Interviewer: A tyrosine sits beside a proline in a helix of our target, a bacterial methylated-DNA-[protein]-cysteine S-methyltransferase DNA binding domain-containing protein. The binder is a 118-residue nanobody, and numbering is sequential along each chain.

The target is: MSWDPVFRLVQRIPRGRVLTYGALAKALRLPGGARSAGRAMAATPSGKGIPWHRVVGEHGKILIREPYASLQRRLLESEGITIIESRADLKRHLWKPSKKSPPKYRTPKKRIQR

The starting nanobody is: QVQLVESGGGLVQAGGSLRLSCAASGSTFSNRDRGWYRQAPGKERELVAAILKLGDMTYYADSVKGRFTISRDNAKNTVYLQMNSLKPEDTAVYYCAALNRGFEIRYWGQGTQVTVSS

Predicted starting complex, target first:
């Protein structure tokens, strides 16, 4: 099983915006729903610049354990997102991916360096 | 294989200071987030402090903020915990660990005893 489609969608979340685990799972039709999205986020590779911090729980709740909950809060706040009682304000910051997906003939992800 | 070795524990009077060290063997230390946990008798192991590569961030439990400082020396593959203004409630076995955001901690040191007498 590959989580690459999940990582590709997460990489599109703009700075200052968030997506929920449920919305991520729905957009990709993940078997197992939000729980599968959570597993994918836990498997995010280090050092790849994937903005895992922009994925939050229902109602904007930060669900991961310390010390990473504090890291997520700091990263989101640095992007202008207000965190109150461990929740991001979804009314202002929820990202809605485009309804039109790119055609399936997409070029390979950024493999320019050889 | 990663091995973590704590040192620097001991007996100290309240108000005193100790510096714990955690040396790591292995080539991947600089790529890992590191933390200090402690376990007092009859209590669960709790996170005390962490030093995270992403965000260049340190984390402290509320009970130790302002008194404890975590730092690292990547050249020596070593993480330190400077503990000042020690209180009897800080008495515990202190463990260092290699942290992972998404997985259970797999690499713990053997622990070092810190005992703070009143």
């Amino acid at each position: 099983m590959s989580w690459d489609p999940v990582f590709r969608l997460v990489q599109r979340i703009p700075r200052g915006r968030v997506l929920t685990y449920g919305a991520l799972a729905k957009a990709l039709r993940l078997p197992g729903g939000a729980r599968s999205a959570g597993r994918a986020m836990a498997a995010t590779p280090s050092g790849k610049g994937i903005p895992w911090h922009r994925v939050v729980g229902e109602h904007g709740k930060i669900l991961i354990r310390e010390p990473y909950a504090s890291l997520q809060r700091r990263l989101l706040e640095s992007e202008g997102i207000t965190i109150i009682e461990s929740r991001a304000d979804l009314k202002r910051h929820l990202w809605k991916p485009s309804k039109k997906s790119p055609p399936k003939y997409r070029t390979p992800k950024k493999r320019i360096q050889r | 294989q990663v091995q973590l070795v704590e040192s620097g524990g001991g007996l100290v009077q309240a108000g005193g200071s100790l510096r714990l060290s955690c040396a790591a063997s292995g080539s991947t230390f600089s790529n890992r987030d590191r933390g200090w946990y402690r376990q007092a008798p009859g209590k669960e192991r709790e996170l005390v402090a962490a030093i995270l590569k992403l965000g260049d961030m340190t984390y402290y439990a509320d009970s130790v903020k302002g008194r404890f400082t975590i730092s690292r020396d990547n050249a020596k593959n070593t993480v330190y915990l400077q503990m000042n203004s020690l209180k009897p409630e800080d008495t515990a076995v202190y463990y260092c660990a290699a942290l992972n955001r998404g997985f259970e901690i797999r690499y713990w040191g053997q622990g070092t005893q810190v005992t703070v007498s009143s």

How do they meet?

Designer: Every structure and binding outcome here is a computed prediction, with no measurement behind it. That tyrosine, the target's Tyr68, hydrogen-bonds to Asp33 in the binder's CDR1. Binder Leu52 and Leu99 lie against both Tyr68 and its neighbour Pro67. CDR2 follows the target helix to Leu71 and Arg74, while CDR3 reaches target Trp52.

Interviewer: The first trial puts serine in place of the binder's Gly55 and tryptophan in place of its Arg101. Is that a stronger binder or a weaker one?

Designer: A weaker one, as predicted, so the start remains our working design. In CDR3, arginine hydrogen-bonds to target Thr44 and the Met41 backbone. Tryptophan rests against target Ala42, Thr44 and Trp52, but gives up those bonds and the contacts with Ile64 and Tyr68. Serine in CDR2, like glycine, only grazes target Leu71. Neither edit can be blamed alone.

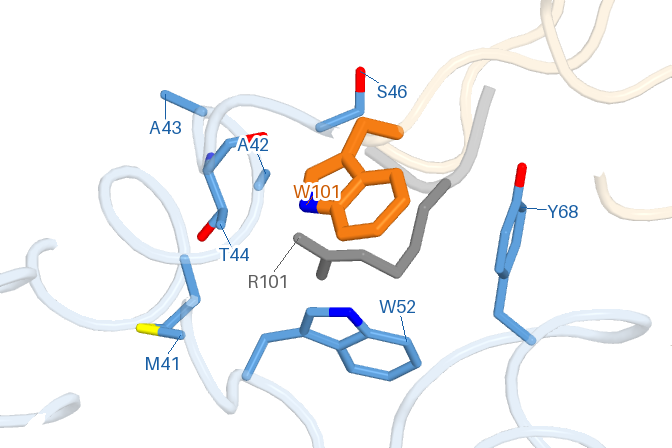
Tryptophan in place of Arg101, with the old side chain gray, the new one orange, and target residues including Met41, Thr44, Trp52 and Tyr68 blue. Each close-up shows one of several predicted models, with close polar atoms joined by dashes; the description keeps to bonds found in a majority of the models.

Interviewer: What comes of serine in place of binder Asp33, with leucine in place of Gly55?

Designer: Nothing, or nearly so, in predicted binding, and neither is kept. Serine preserves the hydrogen bond to target Tyr68 but loses the close fit against it. Leucine reaches target Arg74, while binder Leu54 leaves target Trp52. Gains and losses may cancel.

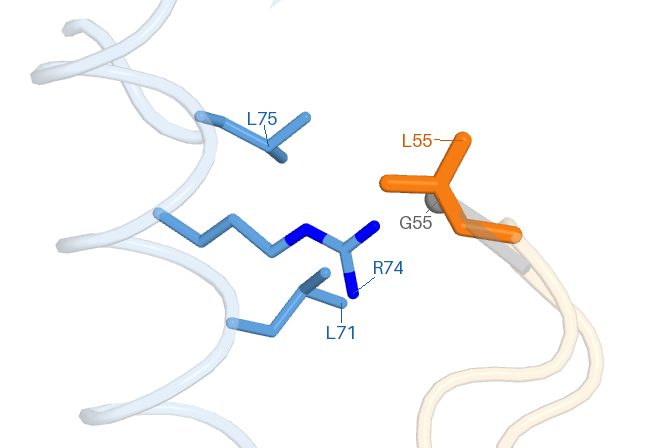
Leucine in place of Gly55, with target Leu71, Arg74 and Leu75.

Interviewer: How does predicted affinity respond to tyrosine in place of binder Met57 and serine in place of Arg101?

Designer: It falls, so both are dropped. Tyrosine in CDR2 adds hydrogen bonds to the target backbone at Pro67 and Leu71. Serine, however, seems too short to cover target Trp52, Ile64 and Tyr68 as arginine does. The nanobody also shifts, and its Leu52 loses target Pro67 and Leu71.

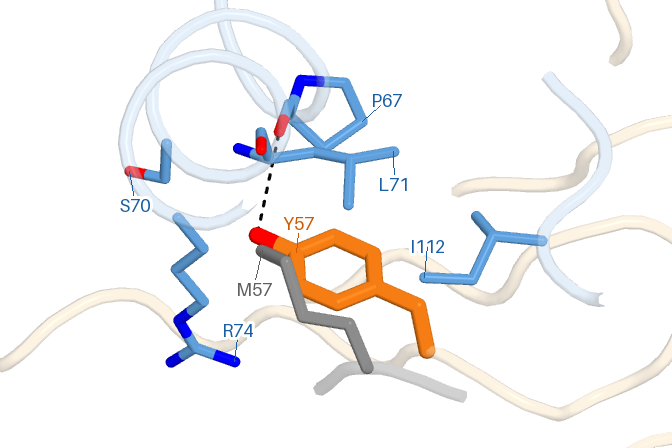
Tyrosine in place of Met57, with target Pro67, Ser70, Leu71 and Arg74.

Interviewer: Would leucine in place of Asp33 make the binder better?

Designer: Probably not; it looks far worse in the prediction, and aspartate stays. Leucine touches target Pro67 and Tyr68, but its side chain cannot hydrogen-bond. The binder settles differently, and its Arg101 loses the bond to target Met41. I infer that Tyr68 prefers a polar partner here.

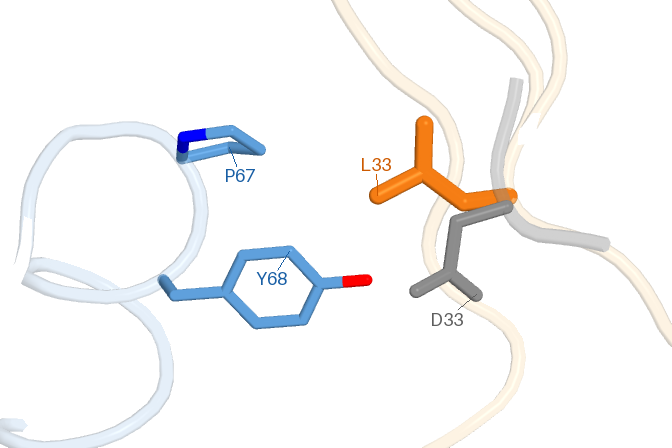
Leucine in place of Asp33, with target Pro67 and Tyr68.

Interviewer: With serine in place of Lys53, is the binder stronger or weaker?

Designer: Stronger, by prediction, and this becomes the working design. Neither residue makes a lasting contact with the target from this CDR2 position. The edit removes a long, positively charged side chain, but the contacts don't explain the gain.

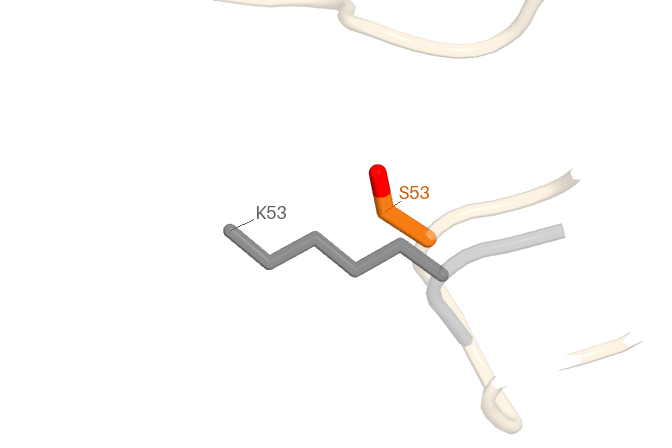
Serine in place of Lys53, with no target residue near enough to draw.

Interviewer: Give me a verdict on threonine in place of binder Asp33, plus phenylalanine in place of Leu52.

Designer: Decline, and a large predicted one, so neither carries forward. Threonine still hydrogen-bonds to target Tyr68, and phenylalanine in CDR2 still meets target Pro67, Tyr68 and Leu71. Nearby, though, binder Leu54 loses target Leu71 and binder Met57 loses target Ser70. The ring may crowd its neighbours, although threonine could contribute too.

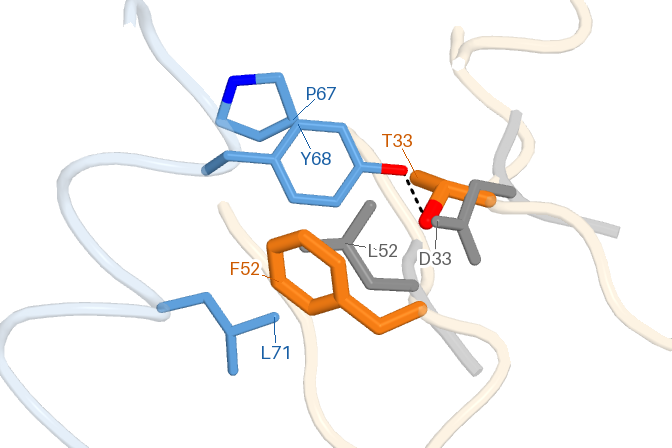
Phenylalanine in place of Leu52 and threonine in place of Asp33, with target Pro67, Tyr68 and Leu71.

Interviewer: What happens to affinity with methionine in place of binder Leu52 and leucine in place of Phe103?

Designer: Predicted affinity falls sharply, and the working design stands. Methionine keeps target Tyr68 and Leu71 but misses Pro67, and binder Leu54 and Met57 suffer the same losses as in the previous trial. Position 103 in CDR3 swaps a faint contact with target Arg65 for one with Ala42. Leucine's branched shape may matter at 52, but this pair doesn't isolate it.

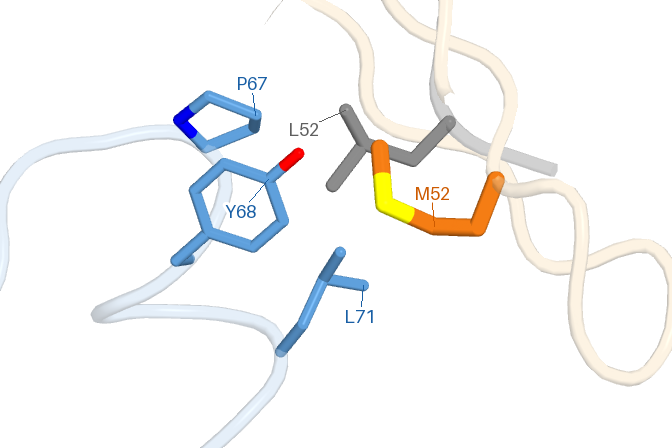
Methionine in place of Leu52, with target Pro67, Tyr68 and Leu71.

Interviewer: Would arginine in place of both Asn100 and Phe103 help the binder?

Designer: Probably not; modelled binding is worse, so both are left behind. These CDR3 positions only skim the target before and after, and neither arginine finds a salt bridge. Unpaired positive charge may be a cost, but the contacts offer no clear cause.

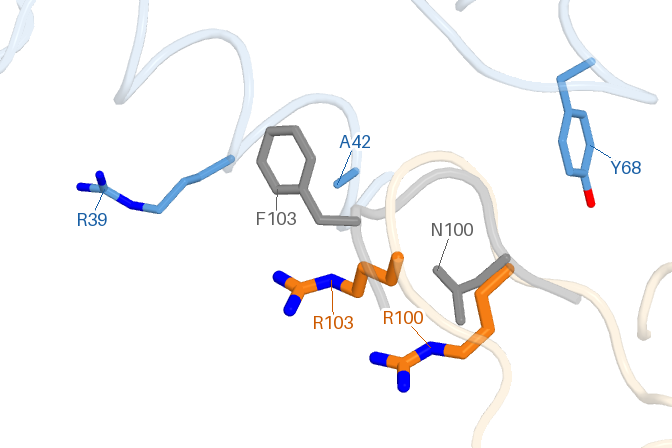
Arginine in place of both Phe103 and Asn100, with target Arg39, Ala42 and Tyr68.

Interviewer: Does phenylalanine in place of Gly102 give a stronger binder or a weaker one?

Designer: A weaker one is predicted, so glycine stays. Glycine hardly meets target Ala42, whereas the ring lies against Met41, Ala42 and Ile64. That added contact doesn't account for a loss. Perhaps CDR3 needs glycine's flexibility or simply tolerates little bulk here.

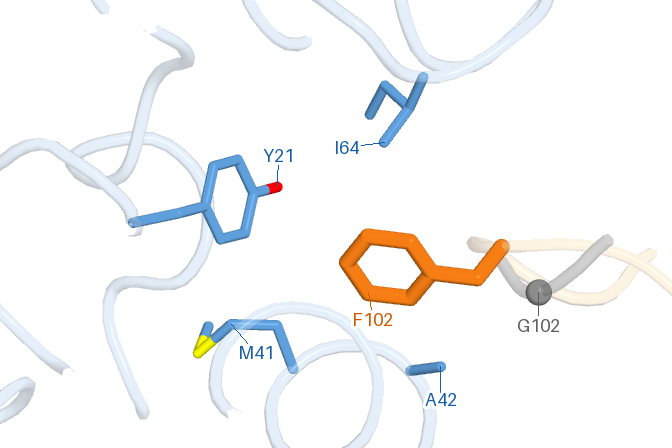
Phenylalanine in place of Gly102, with target Tyr21, Met41, Ala42 and Ile64.

Interviewer: And your word for valine in place of binder Arg101?

Designer: Decline, in predicted binding, so arginine remains. Valine retains target Trp52 and Tyr68 but loses Ile64 and a hydrogen bond to the Thr44 backbone. It may be too short to offer enough in exchange.

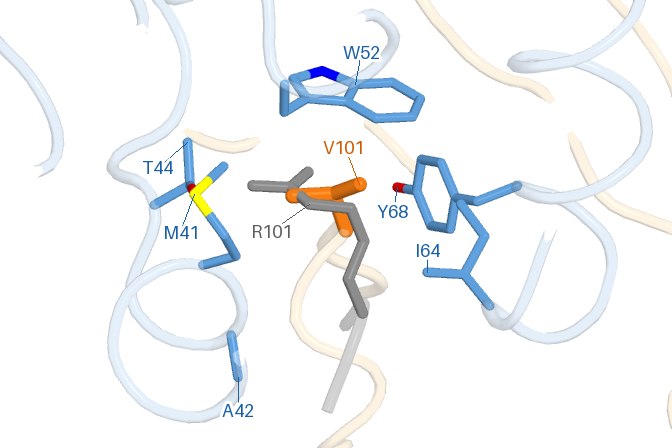
Valine in place of Arg101, with target residues including Thr44, Trp52, Ile64 and Tyr68.

Interviewer: How does affinity change with aspartate in place of binder Met57?

Designer: Predicted affinity drops steeply, and the edit is discarded. Aspartate forms a salt bridge with target Arg74, but surrenders methionine's fit along Ser70, Leu71 and Arg74. Binder Leu52 also loses target Pro67, and binder Leu54 loses target Leu71. A charge pair apparently cannot replace nonpolar coverage of this helix.

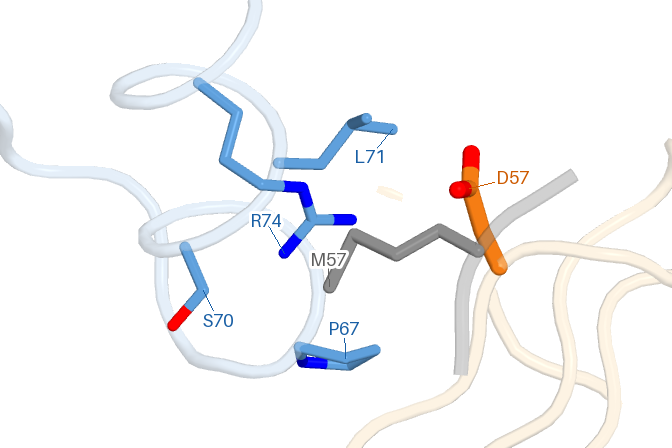
Aspartate in place of Met57, with target Pro67, Ser70, Leu71 and Arg74.

Interviewer: Would threonine in place of Leu54, with phenylalanine in place of Gly102, improve the binder?

Designer: Probably not; the prediction is far worse, and neither is adopted. Phenylalanine makes the same contacts as it does alone. Threonine in CDR2 abandons target Trp52 and Leu71 and merely brushes Gly47. Since the pair fares worse than phenylalanine alone, losing leucine's hydrophobic surface probably adds to the damage.

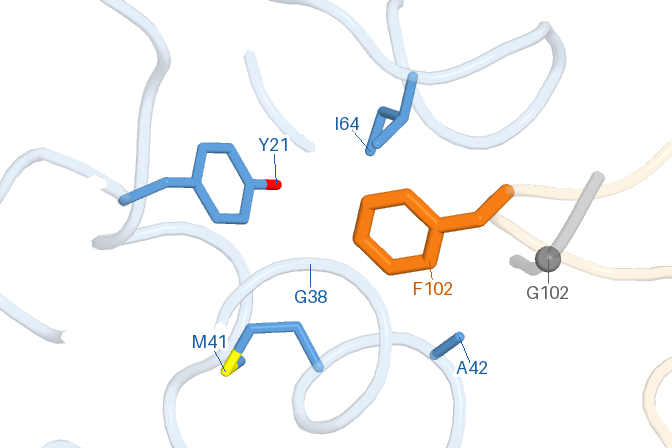
Phenylalanine in place of Gly102, with target Tyr21, Gly38, Met41, Ala42 and Ile64.

Interviewer: Take leucine in place of binder Gly55 and proline in place of Glu104. Stronger or weaker?

Designer: Stronger, as modelled, and both join Ser53 in the working design. Where glycine scarcely reaches target Arg74, leucine lies across Leu71, Arg74 and Leu75, a plausible hydrophobic gain. Position 104 holds no persistent target contact either way, though proline might stiffen CDR3. The same leucine brings no net gain alongside Ser33, so I can't give it sole credit.

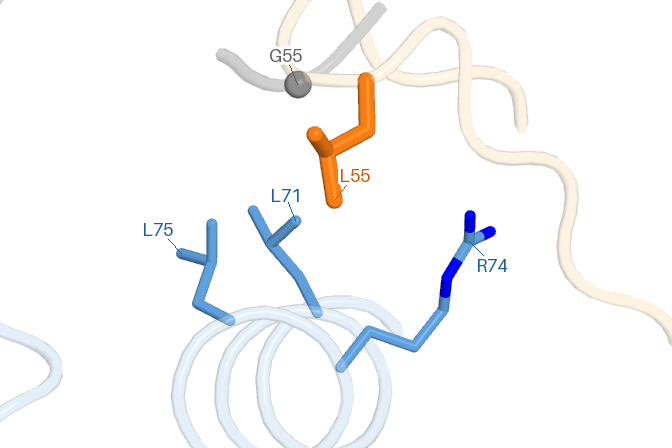
Leucine in place of Gly55, with target Leu71, Arg74 and Leu75.

Interviewer: Sum up proline in place of binder Leu55 and arginine in place of Tyr59.

Designer: Decline, by a wide predicted margin, so neither stays. Arginine in CDR2 keeps tyrosine's contacts with target Glu66 and Pro67, adding a salt bridge to Glu66 and a hydrogen bond to Ser70. But proline loses target Arg74, binder Leu47 loses target Glu66, and binder Leu54 loses target Leu71. The new polar bonds may not repay the disturbed packing.

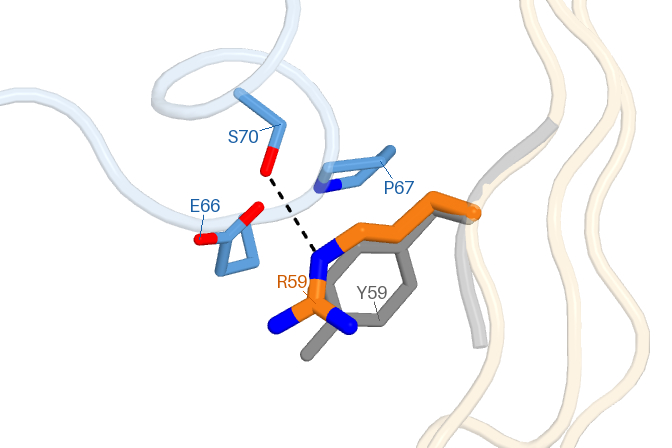
Arginine in place of Tyr59, with target Glu66, Pro67 and Ser70.

Interviewer: Where does affinity go with phenylalanine in place of binder Met57 and leucine in place of Arg101?

Designer: Predicted affinity rises, and both enter the working design. Phenylalanine covers target Ser70, Leu71 and Arg74 as methionine does, though binder Leu55 loses the latter two. Leu101 gives up target Ile64 and the bond to Met41, keeps Trp52 and Tyr68, and gains Ala42. A backbone hydrogen bond also appears between binder Gly102 and target Ala42. Leucine may let CDR3 seat more closely, but either edit could drive the gain.

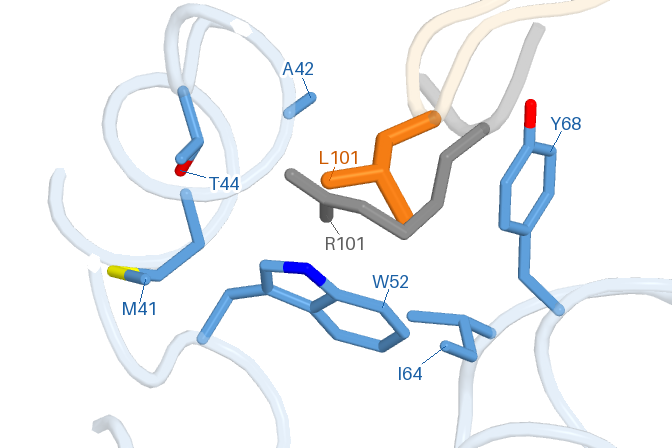
Leucine in place of Arg101, with target residues including Ala42, Trp52 and Tyr68.

Interviewer: Would aspartate in place of Gly102 make the binder better?

Designer: Probably not; predicted binding looks about the same, so glycine is retained. The bond to target Ala42 survives, as it needs only backbone atoms, and the backbone of binder Leu99 gains one to target Tyr68. Glycine therefore seems dispensable, which points to bulk as phenylalanine's problem here.

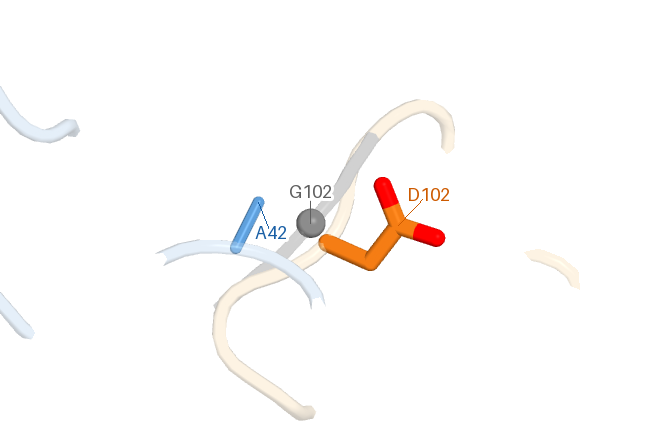
Aspartate in place of Gly102, with target Ala42.

Interviewer: Is the binder stronger or weaker with glutamine in place of Asn31?

Designer: Neither; it is expected to bind about equally, and asparagine stays. This CDR1 residue has only a glancing contact with target Ser46, and glutamine has no stable one, so little seems at stake.

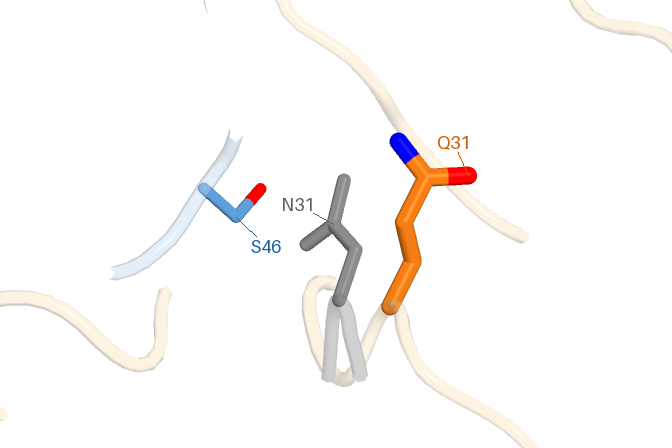
Glutamine in place of Asn31, with target Ser46.

Interviewer: A verdict on tyrosine in place of binder Leu52, with isoleucine in place of Leu101?

Designer: Decline, a steep one in the prediction, so both leucines remain. Tyrosine keeps the old contacts and hydrogen-bonds to the backbone of target Pro67, while isoleucine loses target Ala42. Binder Leu54 parts from target Leu71, as with every replacement at 52. That suggests a tight fit, though each replacement comes with another edit.

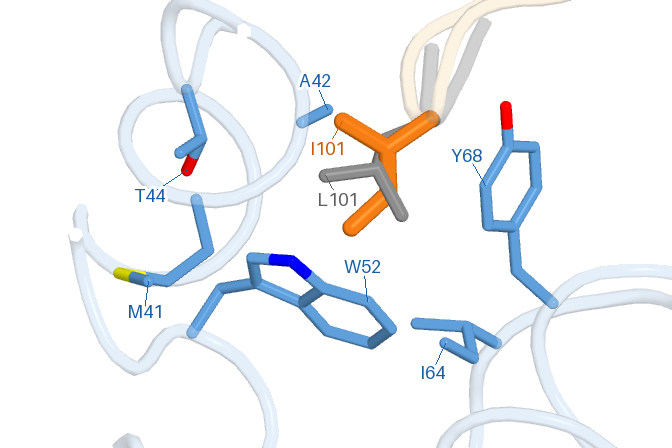
Isoleucine in place of Leu101, with target residues including Ala42, Trp52 and Tyr68.

Interviewer: What is the change in affinity with tyrosine in place of binder Phe57 and tryptophan in place of Leu99?

Designer: Predicted affinity falls a long way, and neither is kept. Tyrosine meets the same target residues as phenylalanine. Tryptophan in CDR3 hydrogen-bonds to target Tyr68 but loses Pro67. Binder Gly102 loses its bond to target Ala42, and binder Leu47 leaves target Glu66. The bulky indole may displace the loop, though tyrosine could share the blame.

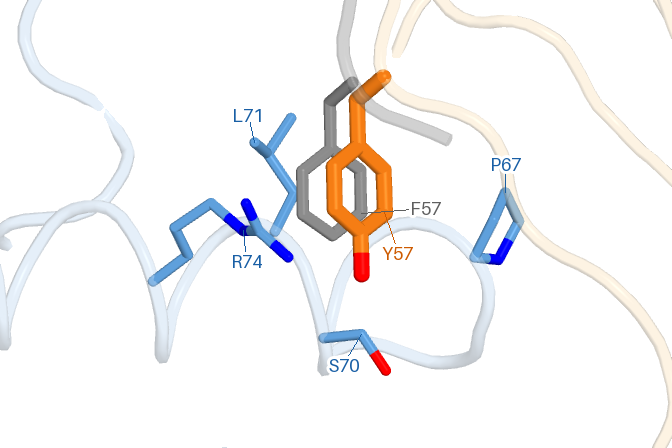
Tyrosine in place of Phe57, with target Pro67, Ser70, Leu71 and Arg74.

Interviewer: Which design is best overall?

Designer: The one carrying Ser53, Leu55, Phe57, Leu101 and Pro104. It is predicted to bind far better than the start, with a confidently modelled interface.

Its sequence is: QVQLVESGGGLVQAGGSLRLSCAASGSTFSNRDRGWYRQAPGKERELVAAILSLLDFTYYADSVKGRFTISRDNAKNTVYLQMNSLKPEDTAVYYCAALNLGFPIRYWGQGTQVTVSS

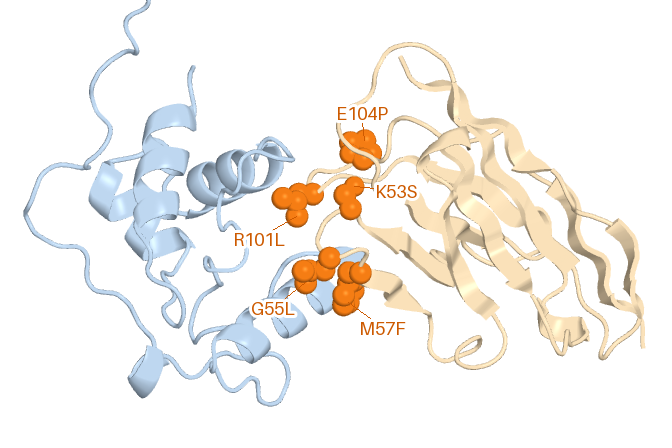
The whole final complex, with the target pale blue, the binder pale orange and the side chains that differ from the start as orange spheres.

Interviewer: So what does this target want from a binder?

Designer: The predictions favor a snug, mostly nonpolar surround for target Pro67 and Tyr68. Binder Leu52 and Leu99 touch both, while framework Leu47, along with Ala50 and Tyr59, covers the proline's side. A small polar residue at binder position 33, here aspartate, hydrogen-bonds to the tyrosine, as does the backbone of binder Asn100.

Farther along the helix, they favor hydrophobic side chains: binder Leu54 against target Leu71 and Leu75, and binder Phe57 against target Ser70, Leu71 and Arg74. In CDR3, Leu101 spans target Ala42, Trp52 and Tyr68, a small residue at 102 bonds through its backbone to target Ala42, and binder Phe103 rests on target Arg65. The binder's Ser53, Leu55 and Pro104 arrive with predicted gains, though the final contacts don't explain their value.

They disfavor a leucine at binder position 33, aspartate at 57, a short side chain at 101 and a large ring at 102. Judging from paired edits, replacing Leu52, Leu54 or Leu99 is also risky. Above all, they argue against gaining a salt bridge or hydrogen bond at the expense of close packing along the target helix.